Minibinder mutants against an isochorismatase-like protein

The target was an isochorismatase-like domain-containing protein: MLNHAALIIIDVQEAFNLPYWGTRNNLFAEENMKILLEEWRKRELLVIHIQHVNKENVESMFHLDAETVRFKKEVRPLPGEIIIQKVVNSAFIGTNLEEILRVKDYTSLVVVGLTTNHCVETTTRMSGNLGFTTYVVSDATATFNRIGPDGTEYSAEDIHNMTLVNLHDEFAAIVTAKEILKTISIK

The starting binder was: MSAEDRETAEKKLSVLEMPVFRVTRAIDDLEDAGDGSDATLDRLASLREVAESIADVLEELYDYLRL

A model of the two together, with the target as the first chain:
Amino acid sequence: MLNHAALIIIDVQEAFNLPYWGTRNNLFAEENMKILLEEWRKRELLVIHIQHVNKENVESMFHLDAETVRFKKEVRPLPGEIIIQKVVNSAFIGTNLEEILRVKDYTSLVVVGLTTNHCVETTTRMSGNLGFTTYVVSDATATFNRIGPDGTEYSAEDIHNMTLVNLHDEFAAIVTAKEILKTISIK
Amino acid sequence: MSAEDRETAEKKLSVLEMPVFRVTRAIDDLEDAGDGSDATLDRLASLREVAESIADVLEELYDYLRL
């Protein structure tokens, strides 16, 4: 039930504003993340901010000291909200995320963030395998164009949609921000 | 384009990433701290459009170089 679900905000960091990544889909994803975050705060439900960091490569846009490692303004954490740093794609690996969720008796997760086909997908797959009821908010995640191994360019939207196809009804329910807000407002 | 040429071109483009990022951050900071006057907000919006235009061109060039 969404009346006791944790909001997991994955890697919504300024590094993804750098032009390095190229063309992106879902230009309003961060606004949708902000709307969901405001609703979670209003209901005093669990919010967890995942921060991707690189501890070794000082030239990385995700290095601990990089200006770009910081959270985007739309999801800036409030004092007392949980921040979990990770060094790999899954938010569960090398972190206490599962323990926090289990101790606080959260069995349902609403996942938003960046990017759809990497950290969001990896975390979602693992969440499903760990037995959490998982929702991915399709219009509150985004990704970028990619070049395939044969040199074919795939648009951000194609990659995003195929990722959601592969997650759907196997690891997670795919929902929109509007659907989440409608469901959580019932009661 | 050779792999060597692509790497060289991407390095040249990367020089502009932090300047664009810092301008955008400064605009955000001034919006947050500002008195909200129409003149100030209009000026900041104009600067944001410039920064966004530069970022858009950089994004397109990265996409192109990776083809």
């Amino acid at each position: 039930m969404l009346n006791h679900a944790a909001l997991i905000i994955i890697d919504v960091q300024e590094a993804f504003n750098l032009p390095y990544w190229g063309t992106r889909n879902n230009l309003f994803a961060e606004e949708n993340m902000k709307i969901l975050l405001e609703e979670w705060r209003k209901r005093e439900l669990l919010v967890i901010h995942i921060q991707h960091v690189n501890k070794e490569n000082v030239e990385s846009m995700f290095h601990l000291d990089a200006e770009t490692v910081r959270f985007k303004k739309e999801v800036r954490p409030l004092p007392g909200e949980i921040i979990i740093q990770k060094v790999v794609n899954s938010a569960f690996i090398g972190t206490n995320l599962e323990e926090i969720l289990r101790v606080k008796d959260y069995t349902s997760l609403v996942v938003v963030g960046l990017t759809t086909n990497h950290c969001v997908e990896t975390t979602t797959r693992m969440s499903g395998n760990l037995g959490f009821t998982t929702y991915v908010v399709s219009d509150a995640t985004a990704t970028f164009n990619r070049i395939g191994p044969d040199g074919t360019e795939y648009s951000a939207e194609d990659i995003h949609n195929m990722t959601l196809v592969n997650l759907h009804d196997e690891f997670a329910a795919i929902v929109t921000a509007k659907e989440i807000l409608k469901t959580i407002s019932i009661k | 384009m050779s792999a060597e040429d692509r790497e060289t071109a991407e390095k040249k483009l990367s020089v502009l990433e932090m300047p664009v990022f810092r301008v955008t951050r400064a605009i955000d900071d001034l919006e947050d701290a500002g008195d909200g006057s129409d003149a100030t907000l209009d000026r900041l919006a104009s600067l944001r459009e410039v920064a966004e235009s530069i970022a858009d061109v950089l994004e397109e060039l990265y996409d192109y170089l990776r083809l």

Every structure and binding effect here was computed, and none was measured.

Once R48K+L67Y was introduced, the predicted interaction weakened, and the starting design remained the current lead. The binder's Arg48 had made no lasting contact, while its terminal Leu67 had rested against target Glu153. The mutant could not be placed reliably on the target, so the cause stayed unclear.

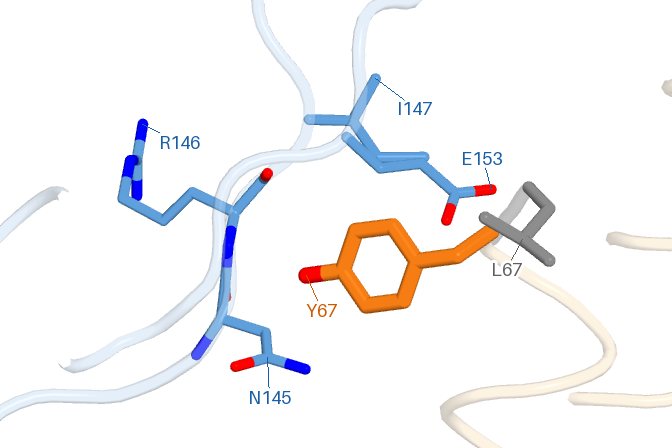
L67Y near target Asn145, Arg146, Ile147 and Glu153, with the old side chain gray, the new one orange and target residues blue. Throughout, dashed lines are the polar contacts of just the one model drawn; only those that persist from model to model count as bonds in the text.

With A55N+D63R, the binder ranked far above the current lead in predicted binding and replaced it. In the binder's second helix, Asn55 settled against target Pro19, which alanine had only grazed. Asp63 had hydrogen-bonded to target Thr23, whereas the longer, positive Arg63 formed a salt bridge with target Glu153. Binder Glu59 now bonded to Thr23, and binder Leu67 reached target Ile147. Either edit could have contributed.

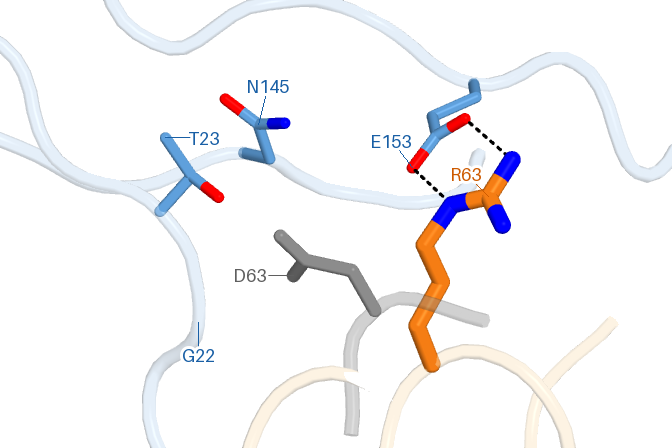
D63R near target Gly22, Thr23, Asn145 and Glu153.

For R63A, the binding prediction was a loss relative to the current lead. Alanine gave up the bridge to target Glu153, and binder Leu67 left target Ile147. That suggested the charge pair mattered, and Arg63 stayed.

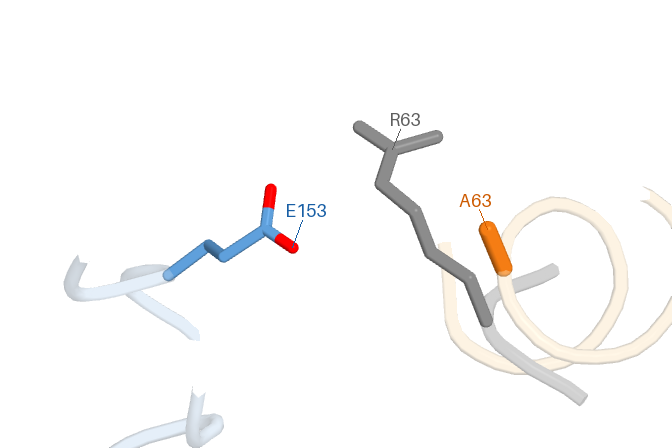
R63A near target Glu153.

Owing to E10I, the modelled complex weakened, and the edit was dropped. In the binder's first helix, glutamate and isoleucine alike only brushed target Tyr20, so the contacts did not explain the loss.

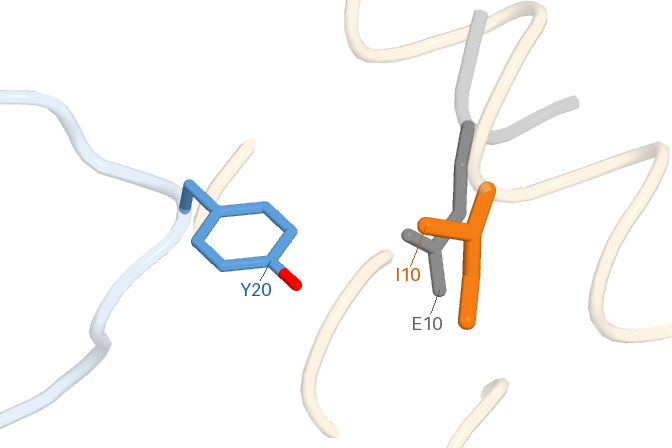
E10I near target Tyr20.

E59R gave a better predicted binder, which became the current lead. In the second helix, binder Glu59 had touched target Gly22 and hydrogen-bonded to target Thr23. Arginine stayed against Gly22 and bonded to its backbone instead. A long hydrogen-bond donor may have suited this loop, where glycine leaves the backbone accessible.

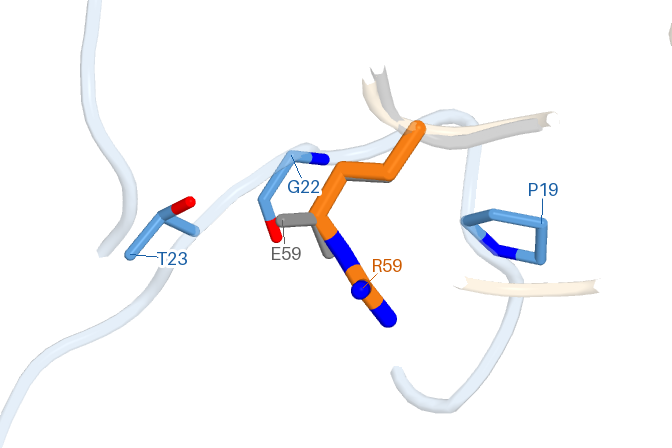
E59R near target Pro19, Gly22 and Thr23.

Once R63A was introduced into this new lead, the computed interaction weakened again. The salt bridge to target Glu153 disappeared, as did the contact between binder Leu67 and target Ile147. The binder's new Arg59 apparently could not stand in for Arg63, which was retained.

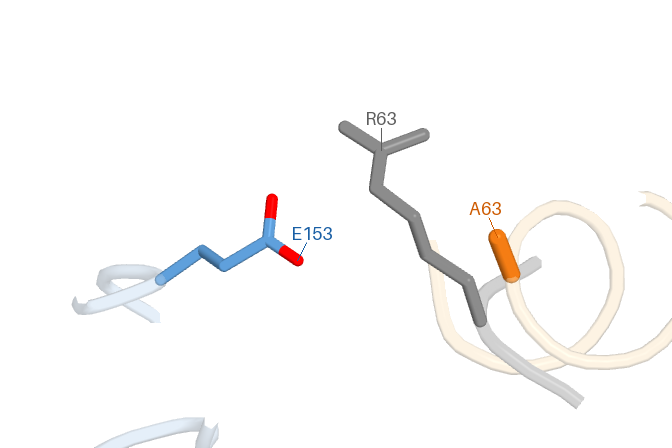
R63A beside target Glu153.

With R22N, the binder fell below the current lead in predicted binding. Arg22, in its first helix, had lain against target Glu67 and formed a salt bridge with it. Asparagine, shorter and neutral, held no stable contact, which probably accounted for the loss. The arginine stayed.

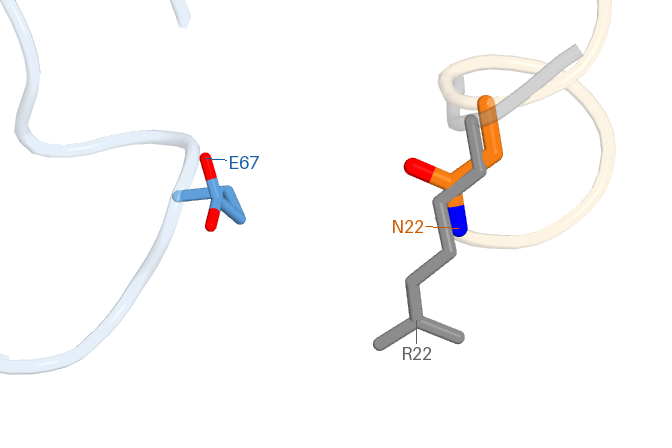
R22N near target Glu67.

For E17M, computed binding came out about level with the current lead, which was kept. Binder Glu17, in the first helix, had lain across target Leu18, Pro19 and Tyr20 and hydrogen-bonded to the Tyr20 backbone. Methionine preserved the packing without the bond, its greasier side chain perhaps making up the difference.

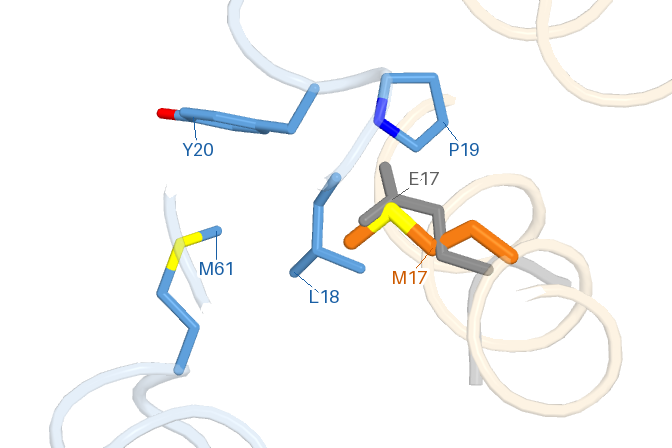
E17M near target Leu18, Pro19, Tyr20 and Met61.

Owing to R25E+N55W, the modelled complex weakened greatly, and both edits were discarded. Binder Arg25, in the first helix, had sat near the like charge of target Arg70. Glutamate bridged to Arg70 but faced another like charge, target Glu14. Binder Trp55 spread onto target Leu18 as well as Pro19, and binder Phe21 lost touch with target Glu67. Repulsion, bulk or both might have been responsible.

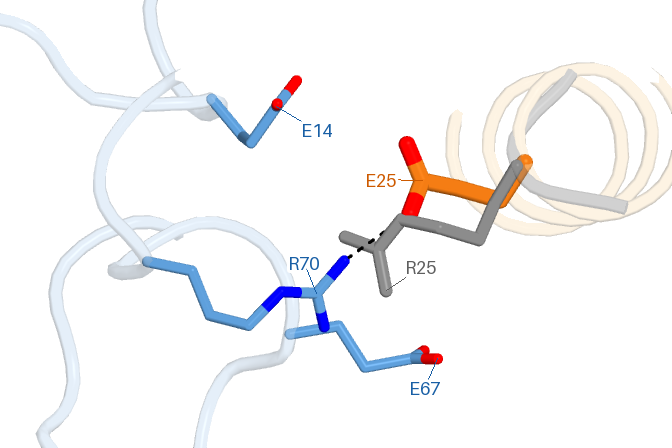
R25E near target Glu14, Glu67 and Arg70.

F21Y+R59Q made a worse predicted binder and was set aside. Binder Phe21, in the first helix, had nestled among target Glu14, Leu18, Glu67 and Thr68. Tyrosine kept those neighbours, reached target Asn17 and hydrogen-bonded to Glu14. Binder Gln59 touched target Pro19 and Gly22 but lacked arginine's backbone bond. Added contacts thus did not guarantee a gain, though neither edit could be blamed alone.

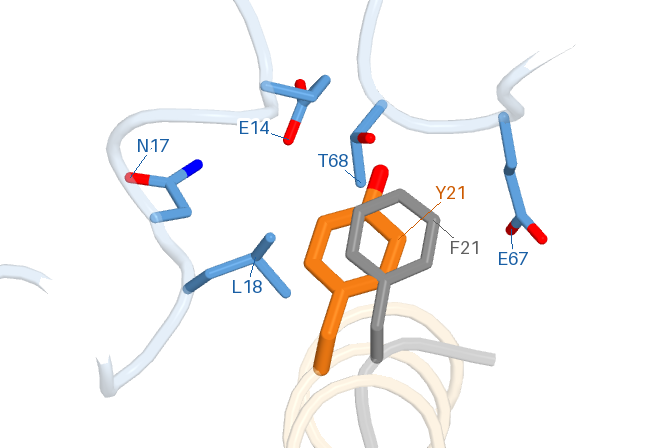
F21Y near target Glu14, Asn17, Leu18, Glu67 and Thr68.

Once L58W was introduced, the predicted interaction weakened sharply. Binder Leu58, in the second helix, had rested on target Pro19, and the mutant yielded no trustworthy bound arrangement. The large indole ring may not have fitted there, and leucine stayed.

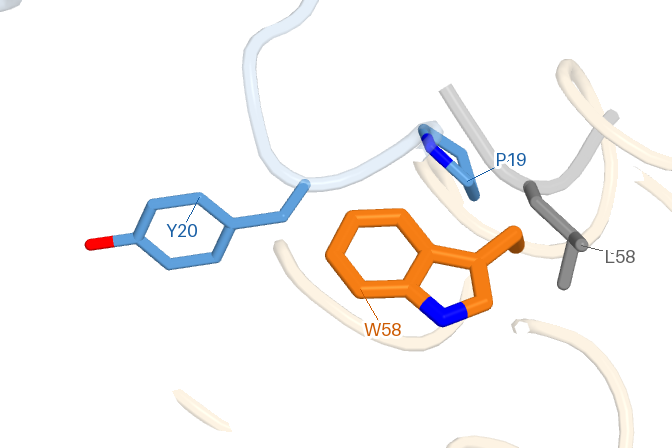
L58W near target Pro19 and Tyr20.

With R59Q alone, the binder ranked below the current lead in computed binding. This time glutamine kept the bond to the target's Gly22 backbone, and both it and binder Val20 gained contact with target Pro19. The contacts offered no clear reason for the loss. Arg59 stayed, and its advantage over both glutamate and glutamine hinted that positive charge helped.

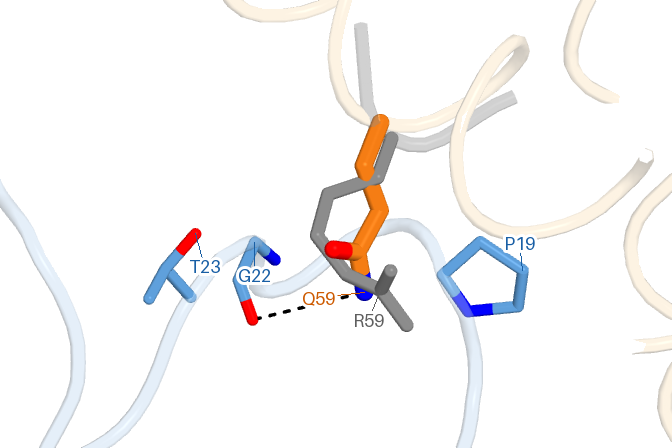
R59Q near target Pro19, Gly22 and Thr23.

For S37D, the binding prediction was parity with the current lead. Neither serine nor aspartate in this binder loop engaged the target, so the added charge presumably had little to act on. The edit was not kept.

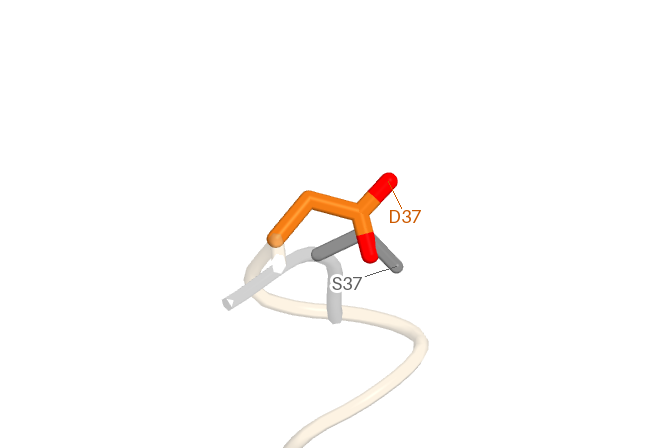
S37D, with no target residue close enough to draw.

After L58V+Y62W, the modelled complex held about as before, and the lead was unchanged. In the binder's second helix, the smaller Val58 still reached target Pro19. Binder Tyr62 had covered target Pro19 and Tyr20, whereas tryptophan met only Tyr20. Together, the replacements seemed to preserve enough nonpolar packing against this target helix.

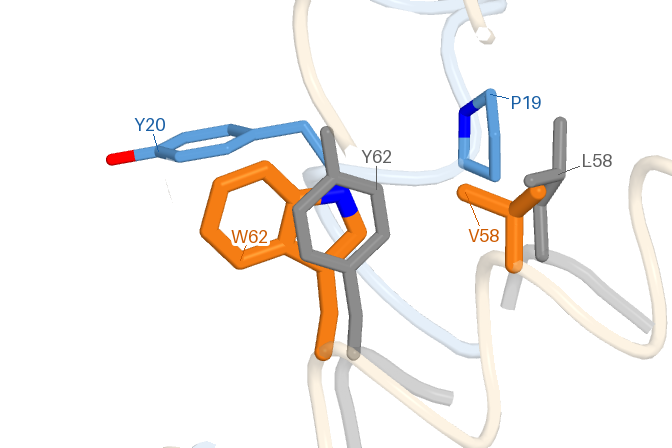
Y62W and L58V near target Pro19 and Tyr20.

R25Y+L58V brought no real change in predicted binding and was not carried forward. Binder Tyr25 removed the like-charge pairing with target Arg70 but only skimmed that residue and target Glu14. Binder Val58 again held target Pro19. Valine had now appeared in two neutral pairs, suggesting that this site accepted a smaller side chain more readily than a much larger one.

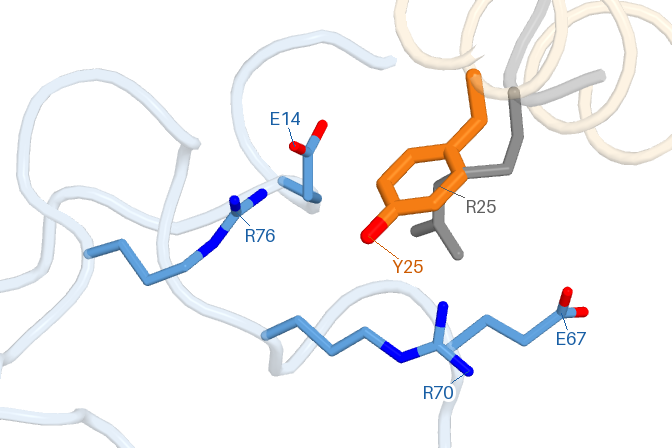
R25Y near target Glu14, Glu67, Arg70 and Arg76.

Once T8E+L41A was introduced, the computed interaction persisted essentially unaltered, and the lead stood. These positions, one in each binder helix, had no sustained contact with the target before or after, which probably explained the indifference.

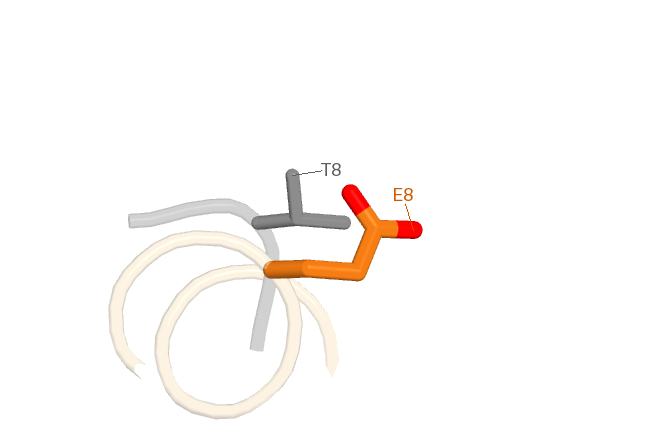
T8E, with no target residue close enough to draw.

With E17Q, the binder ranked above the current lead in predicted binding and took its place. Binder Gln17 kept the packing against target Leu18 and Pro19 and the bond to the target's Tyr20 backbone, though it no longer lay against Tyr20. Binder Arg25 also regained a bond to the backbone of target Glu67 and contact with target Arg70. Methionine had removed both charge and bond for no gain, so shedding the charge while keeping the bond may have been what helped.

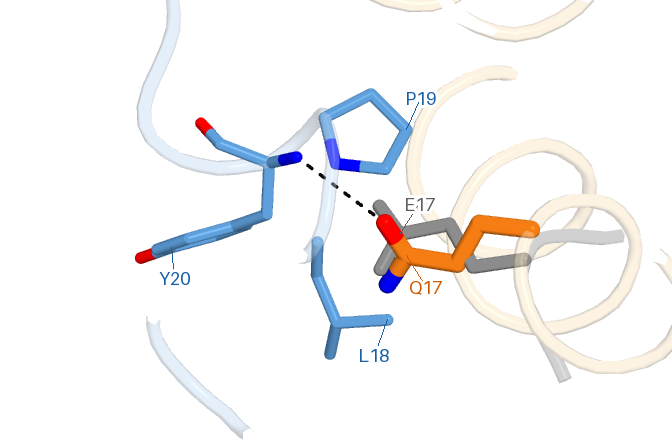
E17Q near target Leu18, Pro19 and Tyr20.

For L67Q, predicted binding was on a par with the current lead, and leucine stayed. The binder's Leu67 had leaned on target Ile147 and Glu153, while glutamine scarcely reached Ile147. Packing at this end of the chain therefore seemed to contribute little.

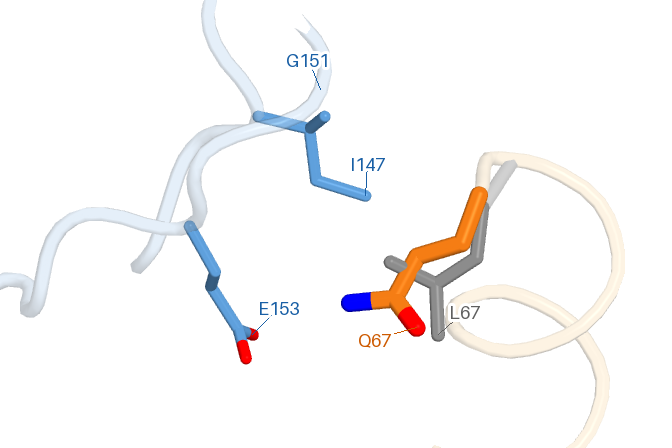
L67Q near target Ile147, Gly151 and Glu153.

The best design overall carried E17Q+A55N+E59R+D63R. Its interface was confidently modelled, and its predicted binding ranked far above that of the start. Its sequence was: MSAEDRETAEKKLSVLQMPVFRVTRAIDDLEDAGDGSDATLDRLASLREVAESINDVLRELYRYLRL

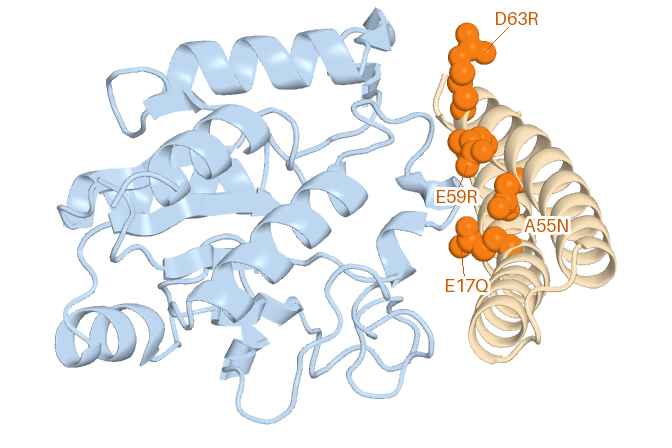
The whole final complex, with the target pale blue, the binder pale orange and side chains that differ from the start as orange spheres.

So what did this target want from a binder? Along the binder's first helix, the predictions favored a neutral hydrogen-bonding glutamine at 17, facing target Leu18 through Tyr20, and an arginine at 22 to pair with target Glu67. Binder Met18 and Phe21 supplied packing around target Leu18, Glu67 and Thr68, though neither was tested alone, and binder Arg25 bridged to target Glu14.

Along the second helix, they favored long, positive side chains: arginine at 59 beside target Gly22, and at 63 opposite target Glu153. Around target Pro19 and Tyr20, they accommodated asparagine at 55, a modest aliphatic residue at 58 and an aromatic one at 62.

The predictions argued against giving up the binder's arginines at 22, 59 or 63, against isoleucine at 10, and against the pairs R48K+L67Y and F21Y+R59Q. Most strongly, they disfavored tryptophan at 58 and the combination of glutamate at 25 with tryptophan at 55.